Editing a nanobody against a YCII-related protein

An isoleucine juts from a helix of the target, a YCII-related domain-containing protein, putting a greasy side chain right beside charged glutamates. The binder facing it is a 125-residue nanobody. Every structure and outcome here is a computed prediction, and none has been measured.

Target sequence: MENIIFLIVRTDAPNSAEKRLAAMEAHIEYTISNKDRFYVGGAIRHIPDAAALGSAMIVKADSLDEARAFAAMDPFDKIGIYARTDVWLFNVGVGEWLPEDLKKF

Starting nanobody: QVQLVESGGGSVQAGGSLRLSCAASGNISSIKYMGWFRQGPGKEREGVASIYRKIDYTYYTDSVKGRFTISQDNAKNTIYLQMNSLKPEDTAMYFCAGGVRVSFEFLRIELYDYWGRGTQVTVSS

The two are predicted to dock like this:
Amino acid sequence: MENIIFLIVRTDAPNSAEKRLAAMEAHIEYTISNKDRFYVGGAIRHIPDAAALGSAMIVKADSLDEARAFAAMDPFDKIGIYARTDVWLFNVGVGEWLPEDLKKF
Amino acid sequence: QVQLVESGGGSVQAGGSLRLSCAASGNISSIKYMGWFRQGPGKEREGVASIYRKIDYTYYTDSVKGRFTISQDNAKNTIYLQMNSLKPEDTAMYFCAGGVRVSFEFLRIELYDYWGRGTQVTVSS
């Protein structure tokens, strides 16, 4: 079965740091419980140690709608941390993080 | 008010095994993560393995994956580190640590609030 890969980019609403802290435990548990859906994920920030501005992740899903539904399950989403979520089909090209089945070089 | 006491350190030849234990006592209900850190001669303390107690999720630094296993016995408030295929570079003082904050940085030293006194592991070639 071919992996369908989606890039999900989230932009935080203003002043999200307190909400991120309050929901961090639930967010981590969501991520760990679904770890096999992720190739990579992390916070976006301007510089090292700065407050998060958003999140990005590359995930497996069967369709665009399923990728959106998966993103919406995130406790960060439910508490209103994100002002915007963008989901795109992602064609895997090159990288050292790639799992063996996705490496092309 | 948390106390962490390590045991099980010692000397072993390369290729050998050791099992470390860390018993926790006191107000341990607030502890979210427990883990093992080590400090070799002239080096900074580094993370080795961590366990998120609620869901038994384990995380390892790359140099020990496949050789070391962290586990817990919540009835005894104890974590273990089974160390197999030991190498001279594993020689270090090993510290048990506990943390009350949650983060994806499972081995970041600053997230750990309680520390044991350490147990020495020496691996000879």

Numbering runs sequentially along each chain, with no antibody scheme. Each candidate edits the running best, initially the starting nanobody, whose binding loops are CDR1, CDR2 and CDR3.

The predicted affinity conferred by I55M, Y57M and F104K trails that of the running best. Beforehand, I55 and Y57 in CDR2 rest on target I32, while F104 in CDR3 lies against target H27, I28 and T31. This candidate has no reliable pose. A charged lysine may suit that patch poorly, but the methionines could share the blame.

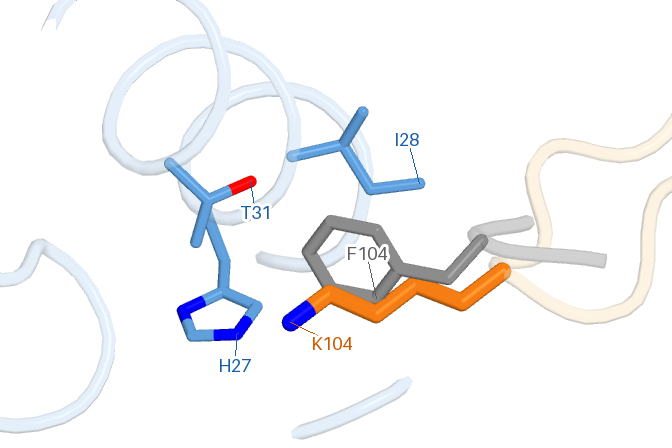
F104K beside target H27, I28 and T31, with the old side chain gray, the new one orange and target residues blue. Dashes in these pictures mark polar contacts in a single prediction; a bond that most other predictions lack is treated as absent in the text.

G99Q and V102A, both in CDR3, leave the nanobody a stronger predicted binder, and both carry forward. Position 99 has no lasting target contact either way. V102 presses on target E25 and I28, which alanine only grazes. Binder K32, Y52 and I55 gain packing along the helix, though Y52 loses its hydrogen bond to target E25 and binder Y57 leaves target K35. The smaller residue may let its neighbors settle, but neither edit is tested alone.

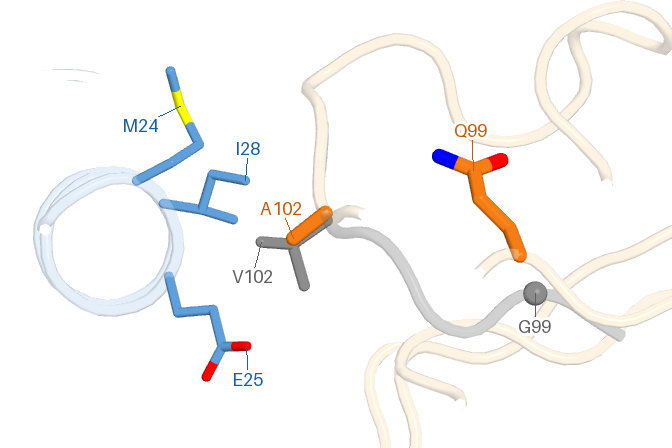
V102A and G99Q with target M24, E25 and I28.

If I55P and S103G go ahead, the running best is expected to remain by far the better binder. Binder I55 leans on target E29 and I32, and S103 in CDR3 brushes target I28. No dependable pose emerges afterward. Proline restricts a backbone and glycine loosens it, so either could upset a loop.

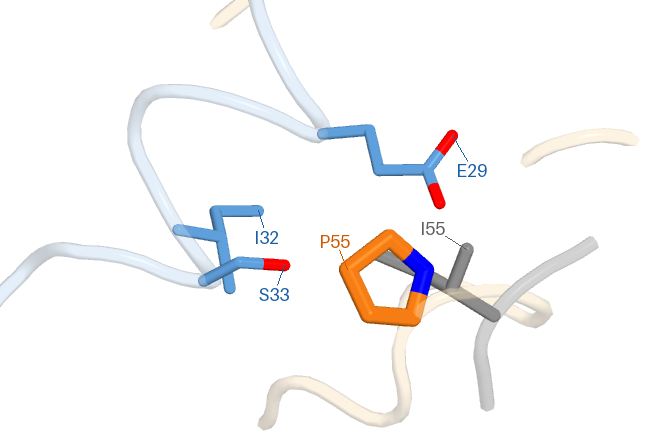
I55P with target E29, I32 and S33.

With Y52F and S103T, the modelled interaction is reinforced, and this candidate becomes the running best. In CDR2, Y52 packs against target I28 and E29 and hydrogen-bonds to the latter. Phenylalanine gives up that bond but extends its packing to target E25 and I32, perhaps fitting better without the hydroxyl. Binder T103 still only skims target I28, while binder A102 now rests on target E25.

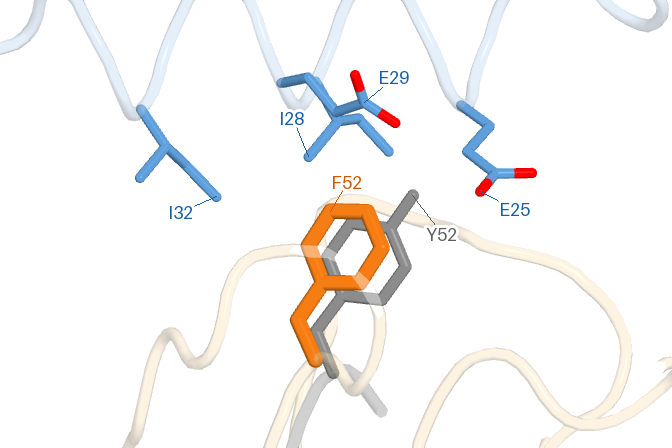
Y52F with target E25, I28, E29 and I32.

The predicted outcome of binder edits I28T, Y57F and E105D is improved engagement, and all are kept. Position 28 in CDR1 makes no steady contact before or after. Binder F57 holds target I32 and adds F105, the target's last residue. In CDR3, D105 forms a salt bridge with target K104 that the longer glutamate lacks, and binder F104 gains target M24, K104 and F105. Recruiting the target's tail probably explains the gain.

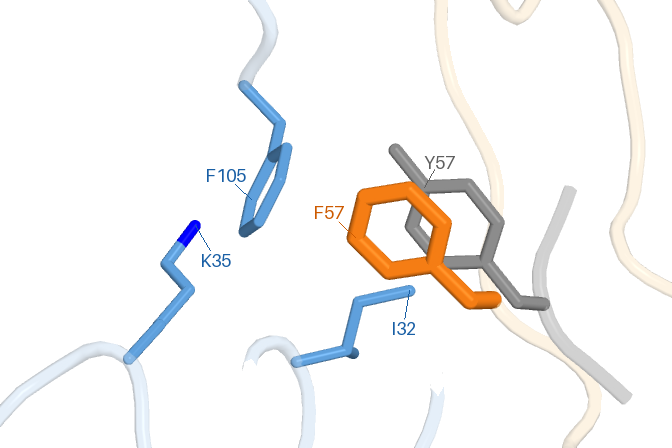
Y57F with target I32, K35 and F105.

With K32N and Y33F in CDR1, the nanobody is predicted to bind far worse. K32 forms a salt bridge with target E25, whereas binder Y33 hardly reaches target I28. The candidate cannot be placed with confidence, but losing the positive charge is the likelier cause.

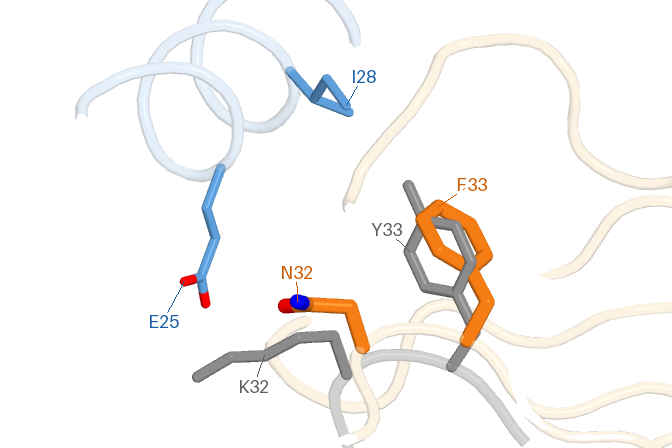
K32N and Y33F with target E25 and I28.

The computed affinity with F57R, Y59W and T103K falls far below that of the running best. In CDR2, F57 and Y59 both lie against target F105, while binder T103 is peripheral. No trustworthy pose results. Added charge or a bulkier ring could disrupt this aromatic cluster.

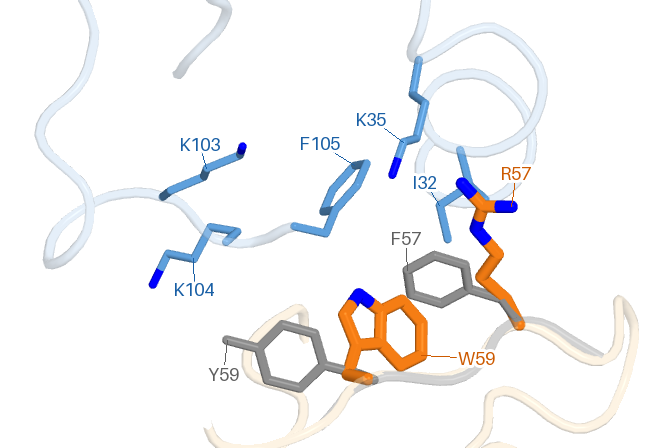
F57R and Y59W, laid onto the earlier design's pose, with target I32, K35, K103, K104 and F105.

F52I and F106I make the nanobody a much weaker binder in the prediction. Binder F52 spans the helix from target E25 to I32, but isoleucine merely grazes I32. F106 in CDR3 touches target I28, I32 and F105, and its replacement holds none of them. Hydrophobicity alone seems insufficient without a ring's reach and flat face.

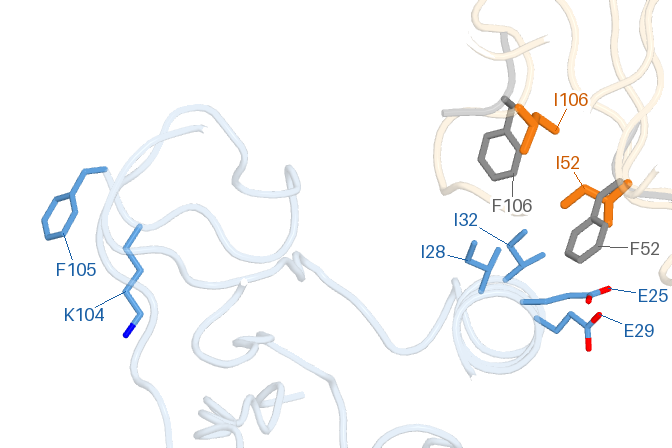
F52I and F106I with target E25, I28, E29, I32, K104 and F105.

If K54R, R101V and A102F are made, the running best keeps a wide lead in predicted binding. K54 in CDR2 pairs with target E29. In CDR3, R101 skims target L21 and A102 sits against target E25. The new pose is unresolved. Phenylalanine may crowd alanine's space, though the other edits also alter charged side chains.

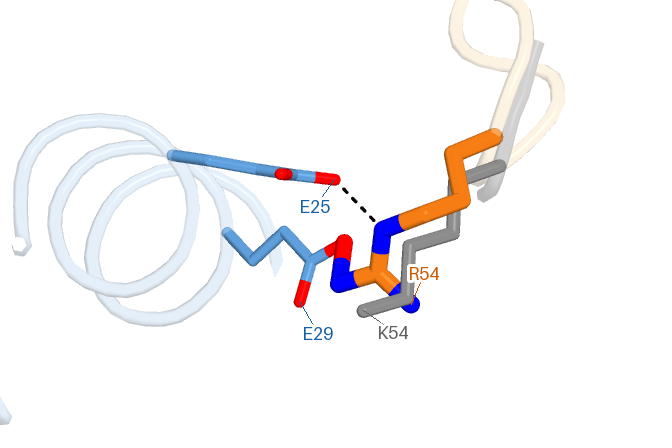
K54R with target E25 and E29.

Due to F57Y, F104W and D105Y, the modelled interaction is undermined. Binder Y57 keeps target I32 but loses target F105. The larger W104 retains only target I28 and T31, and uncharged binder Y105 drops the salt bridge to target K104. Each edited position lets go of the tail, which plausibly accounts for the decline.

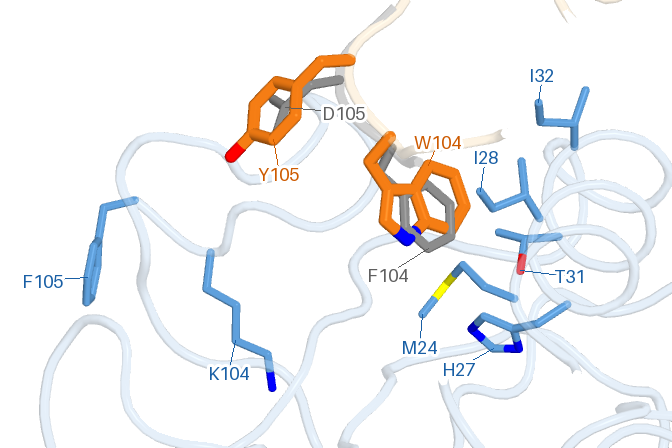
F104W and D105Y with target M24, H27, I28, T31, K104 and F105.

For F52Y and T103S, the computed outcome is a large loss of engagement. Binder Y52 regains its hydrogen bond to target E29 but stops packing on target E25, I28 and I32, and binder F104 slips off target M24. Position 103 stays marginal, so the likelier lesson is that broad packing outweighs this hydrogen bond.

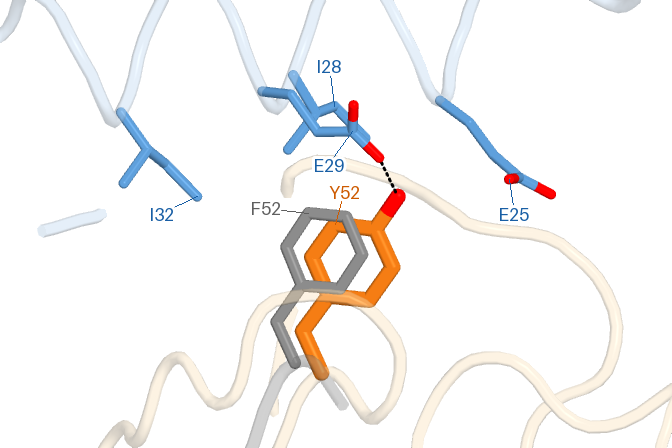
F52Y with target E25, I28, E29 and I32.

With K32N and D105S in place, the nanobody is expected to bind much less well. Binder K32 and D105 form salt bridges to target E25 and K104, respectively. There is no reliable pose to inspect, but short, neutral side chains cannot supply those charge pairs.

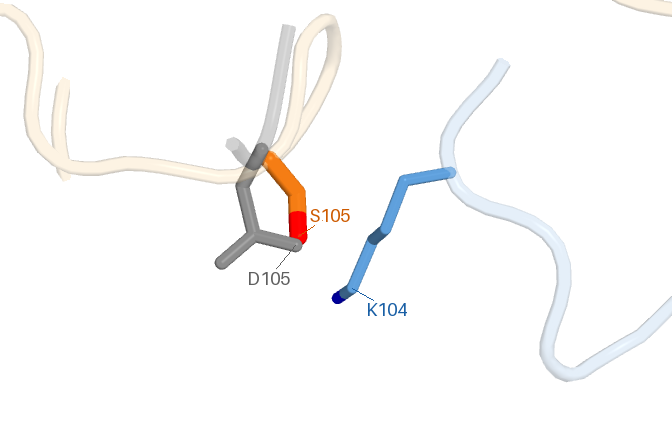
D105S, laid onto the earlier design's pose, with target K104.

The predicted affinity from F52Y and F57L lags far behind that of the running best. Binder F52 covers the helix, and F57 links target I32 and F105. The candidate's placement is uncertain, and either the added hydroxyl or the missing ring could spoil that packing.

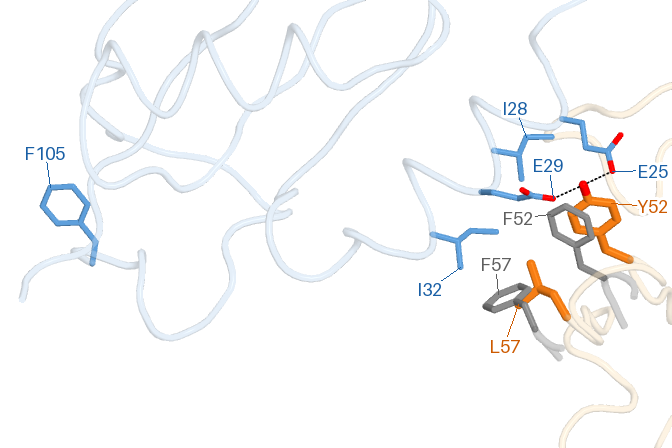
F52Y and F57L with target E25, I28, E29, I32 and F105.

R101E and T103S leave a weaker predicted binder. Before and after, these positions only brush target L21 and I28, so their own contacts explain little. Elsewhere, binder K32 loses its salt bridge to target E25, and binder F104 parts from target M24 and K104. Reversing a charge near an acidic helix may shift the loops.

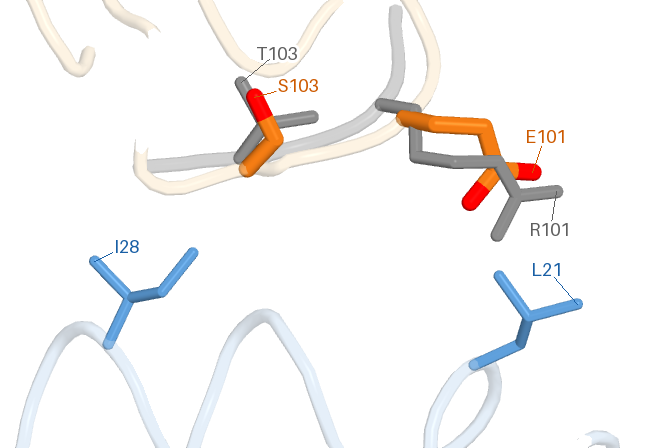
R101E and T103S with target L21 and I28.

Should F52Y and K54V go ahead, the running best stays far ahead in modelled binding. Tyrosine again trades packing for a hydrogen bond to target E29, while valine cannot keep lysine's salt bridge to that same glutamate. Binder F104 also loses target M24, K104 and F105, suggesting that the disturbance spreads to CDR3.

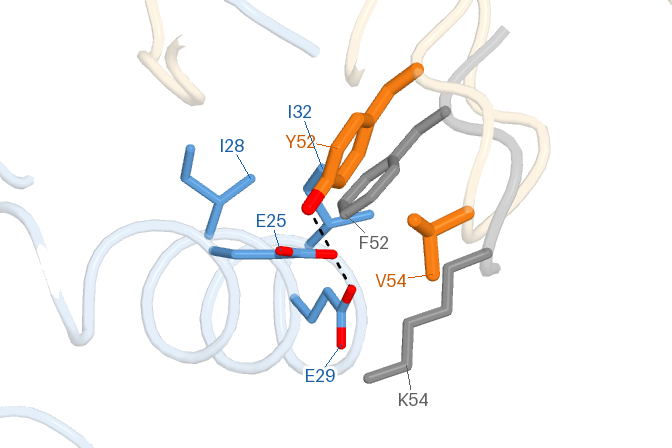
F52Y and K54V with target E25, I28, E29 and I32.

Under K32Y, K54H and F104N, the computed interaction is severely weakened. The edits remove the lysines that pair with target E25 and E29, along with the ring that reaches from helix to tail. No convincing pose remains, and the blame cannot be divided.

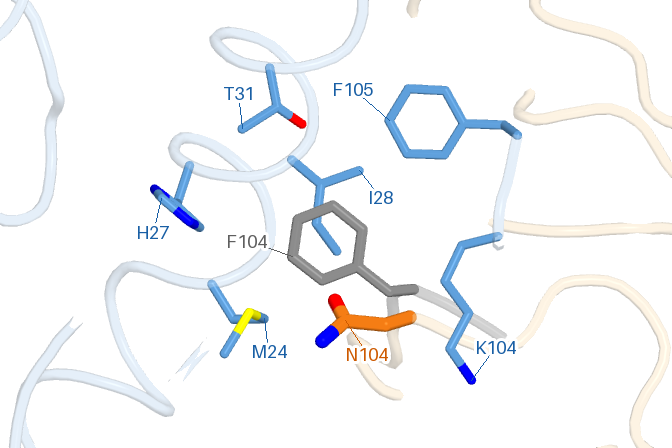
F104N, laid onto the earlier design's pose, with target M24, H27, I28, T31, K104 and F105.

The predicted result of I55R and T103W is a steep drop in engagement. Arginine hydrogen-bonds to target S33 but abandons isoleucine's packing on target I32. Tryptophan reaches target M24, while binder F104 loses target M24 and K104, and binder F52 loses target E25. The new contacts appear to displace more useful ones.

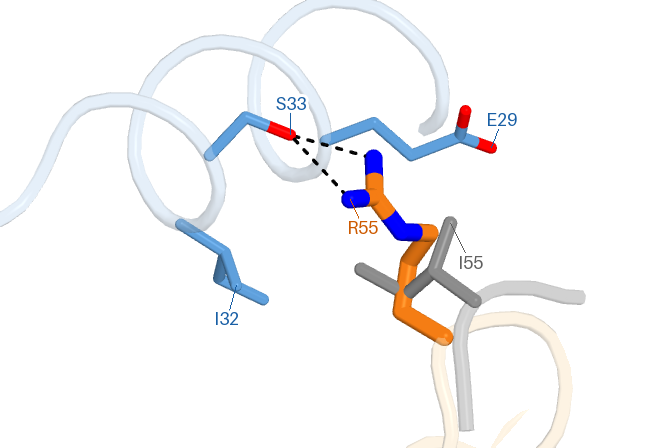
I55R with target E29, I32 and S33.

With F52Y, F57Y and A102V restoring starting residues, the nanobody is predicted to bind far worse. Valine adds packing on target I28, but binder Y52 loses target E25 and I28, and binder Y57 loses target F105. Target E25 switches its salt bridge from binder K32 to K54. The extra bulk may unseat the nanobody from the helix.

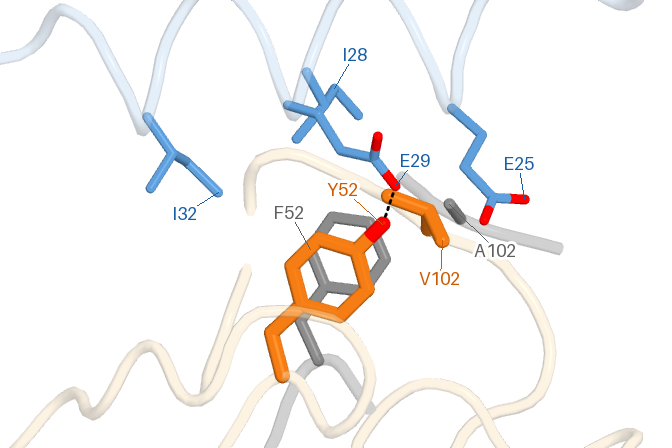
F52Y and A102V with target E25, I28, E29 and I32.

The best design overall is the fifth candidate, carrying I28T, Y52F, Y57F, G99Q, V102A, S103T and E105D. It is predicted to bind far better than the start, with moderate confidence in its modelled interface.

Final sequence: QVQLVESGGGSVQAGGSLRLSCAASGNTSSIKYMGWFRQGPGKEREGVASIFRKIDFTYYTDSVKGRFTISQDNAKNTIYLQMNSLKPEDTAMYFCAGQVRATFDFLRIELYDYWGRGTQVTVSS

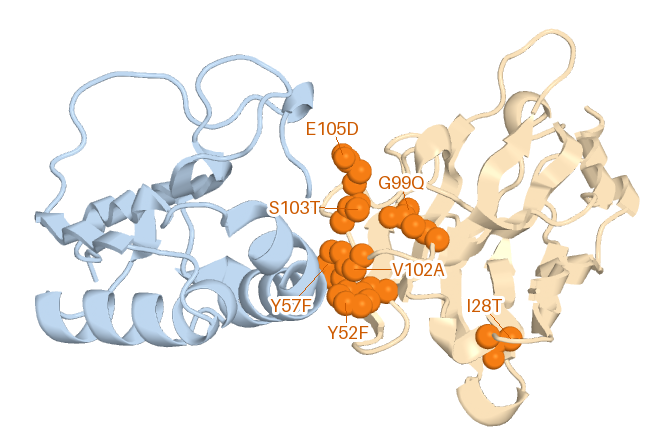
The whole final complex, with the target pale blue, the binder pale orange and side chains that differ from the start as orange spheres.

The predictions favor a hydrophobic, largely aromatic surface over target I28, I32 and F105. On the binder, that means phenylalanines at 52, 57, 104 and 106, supported by I55 and Y59, with a small alanine at 102. Around this core they favor matched charges: binder K32 and K54 for target E25 and E29, and binder D105 for target K104.

Most of these preferences are inferred from grouped edits. Within that limit, the predictions argue against adding hydroxyls at binder positions 52 and 57, swapping the core rings for aliphatic, polar or larger side chains, putting proline or arginine at 55, crowding 102 and 103, or removing the charges at the rim.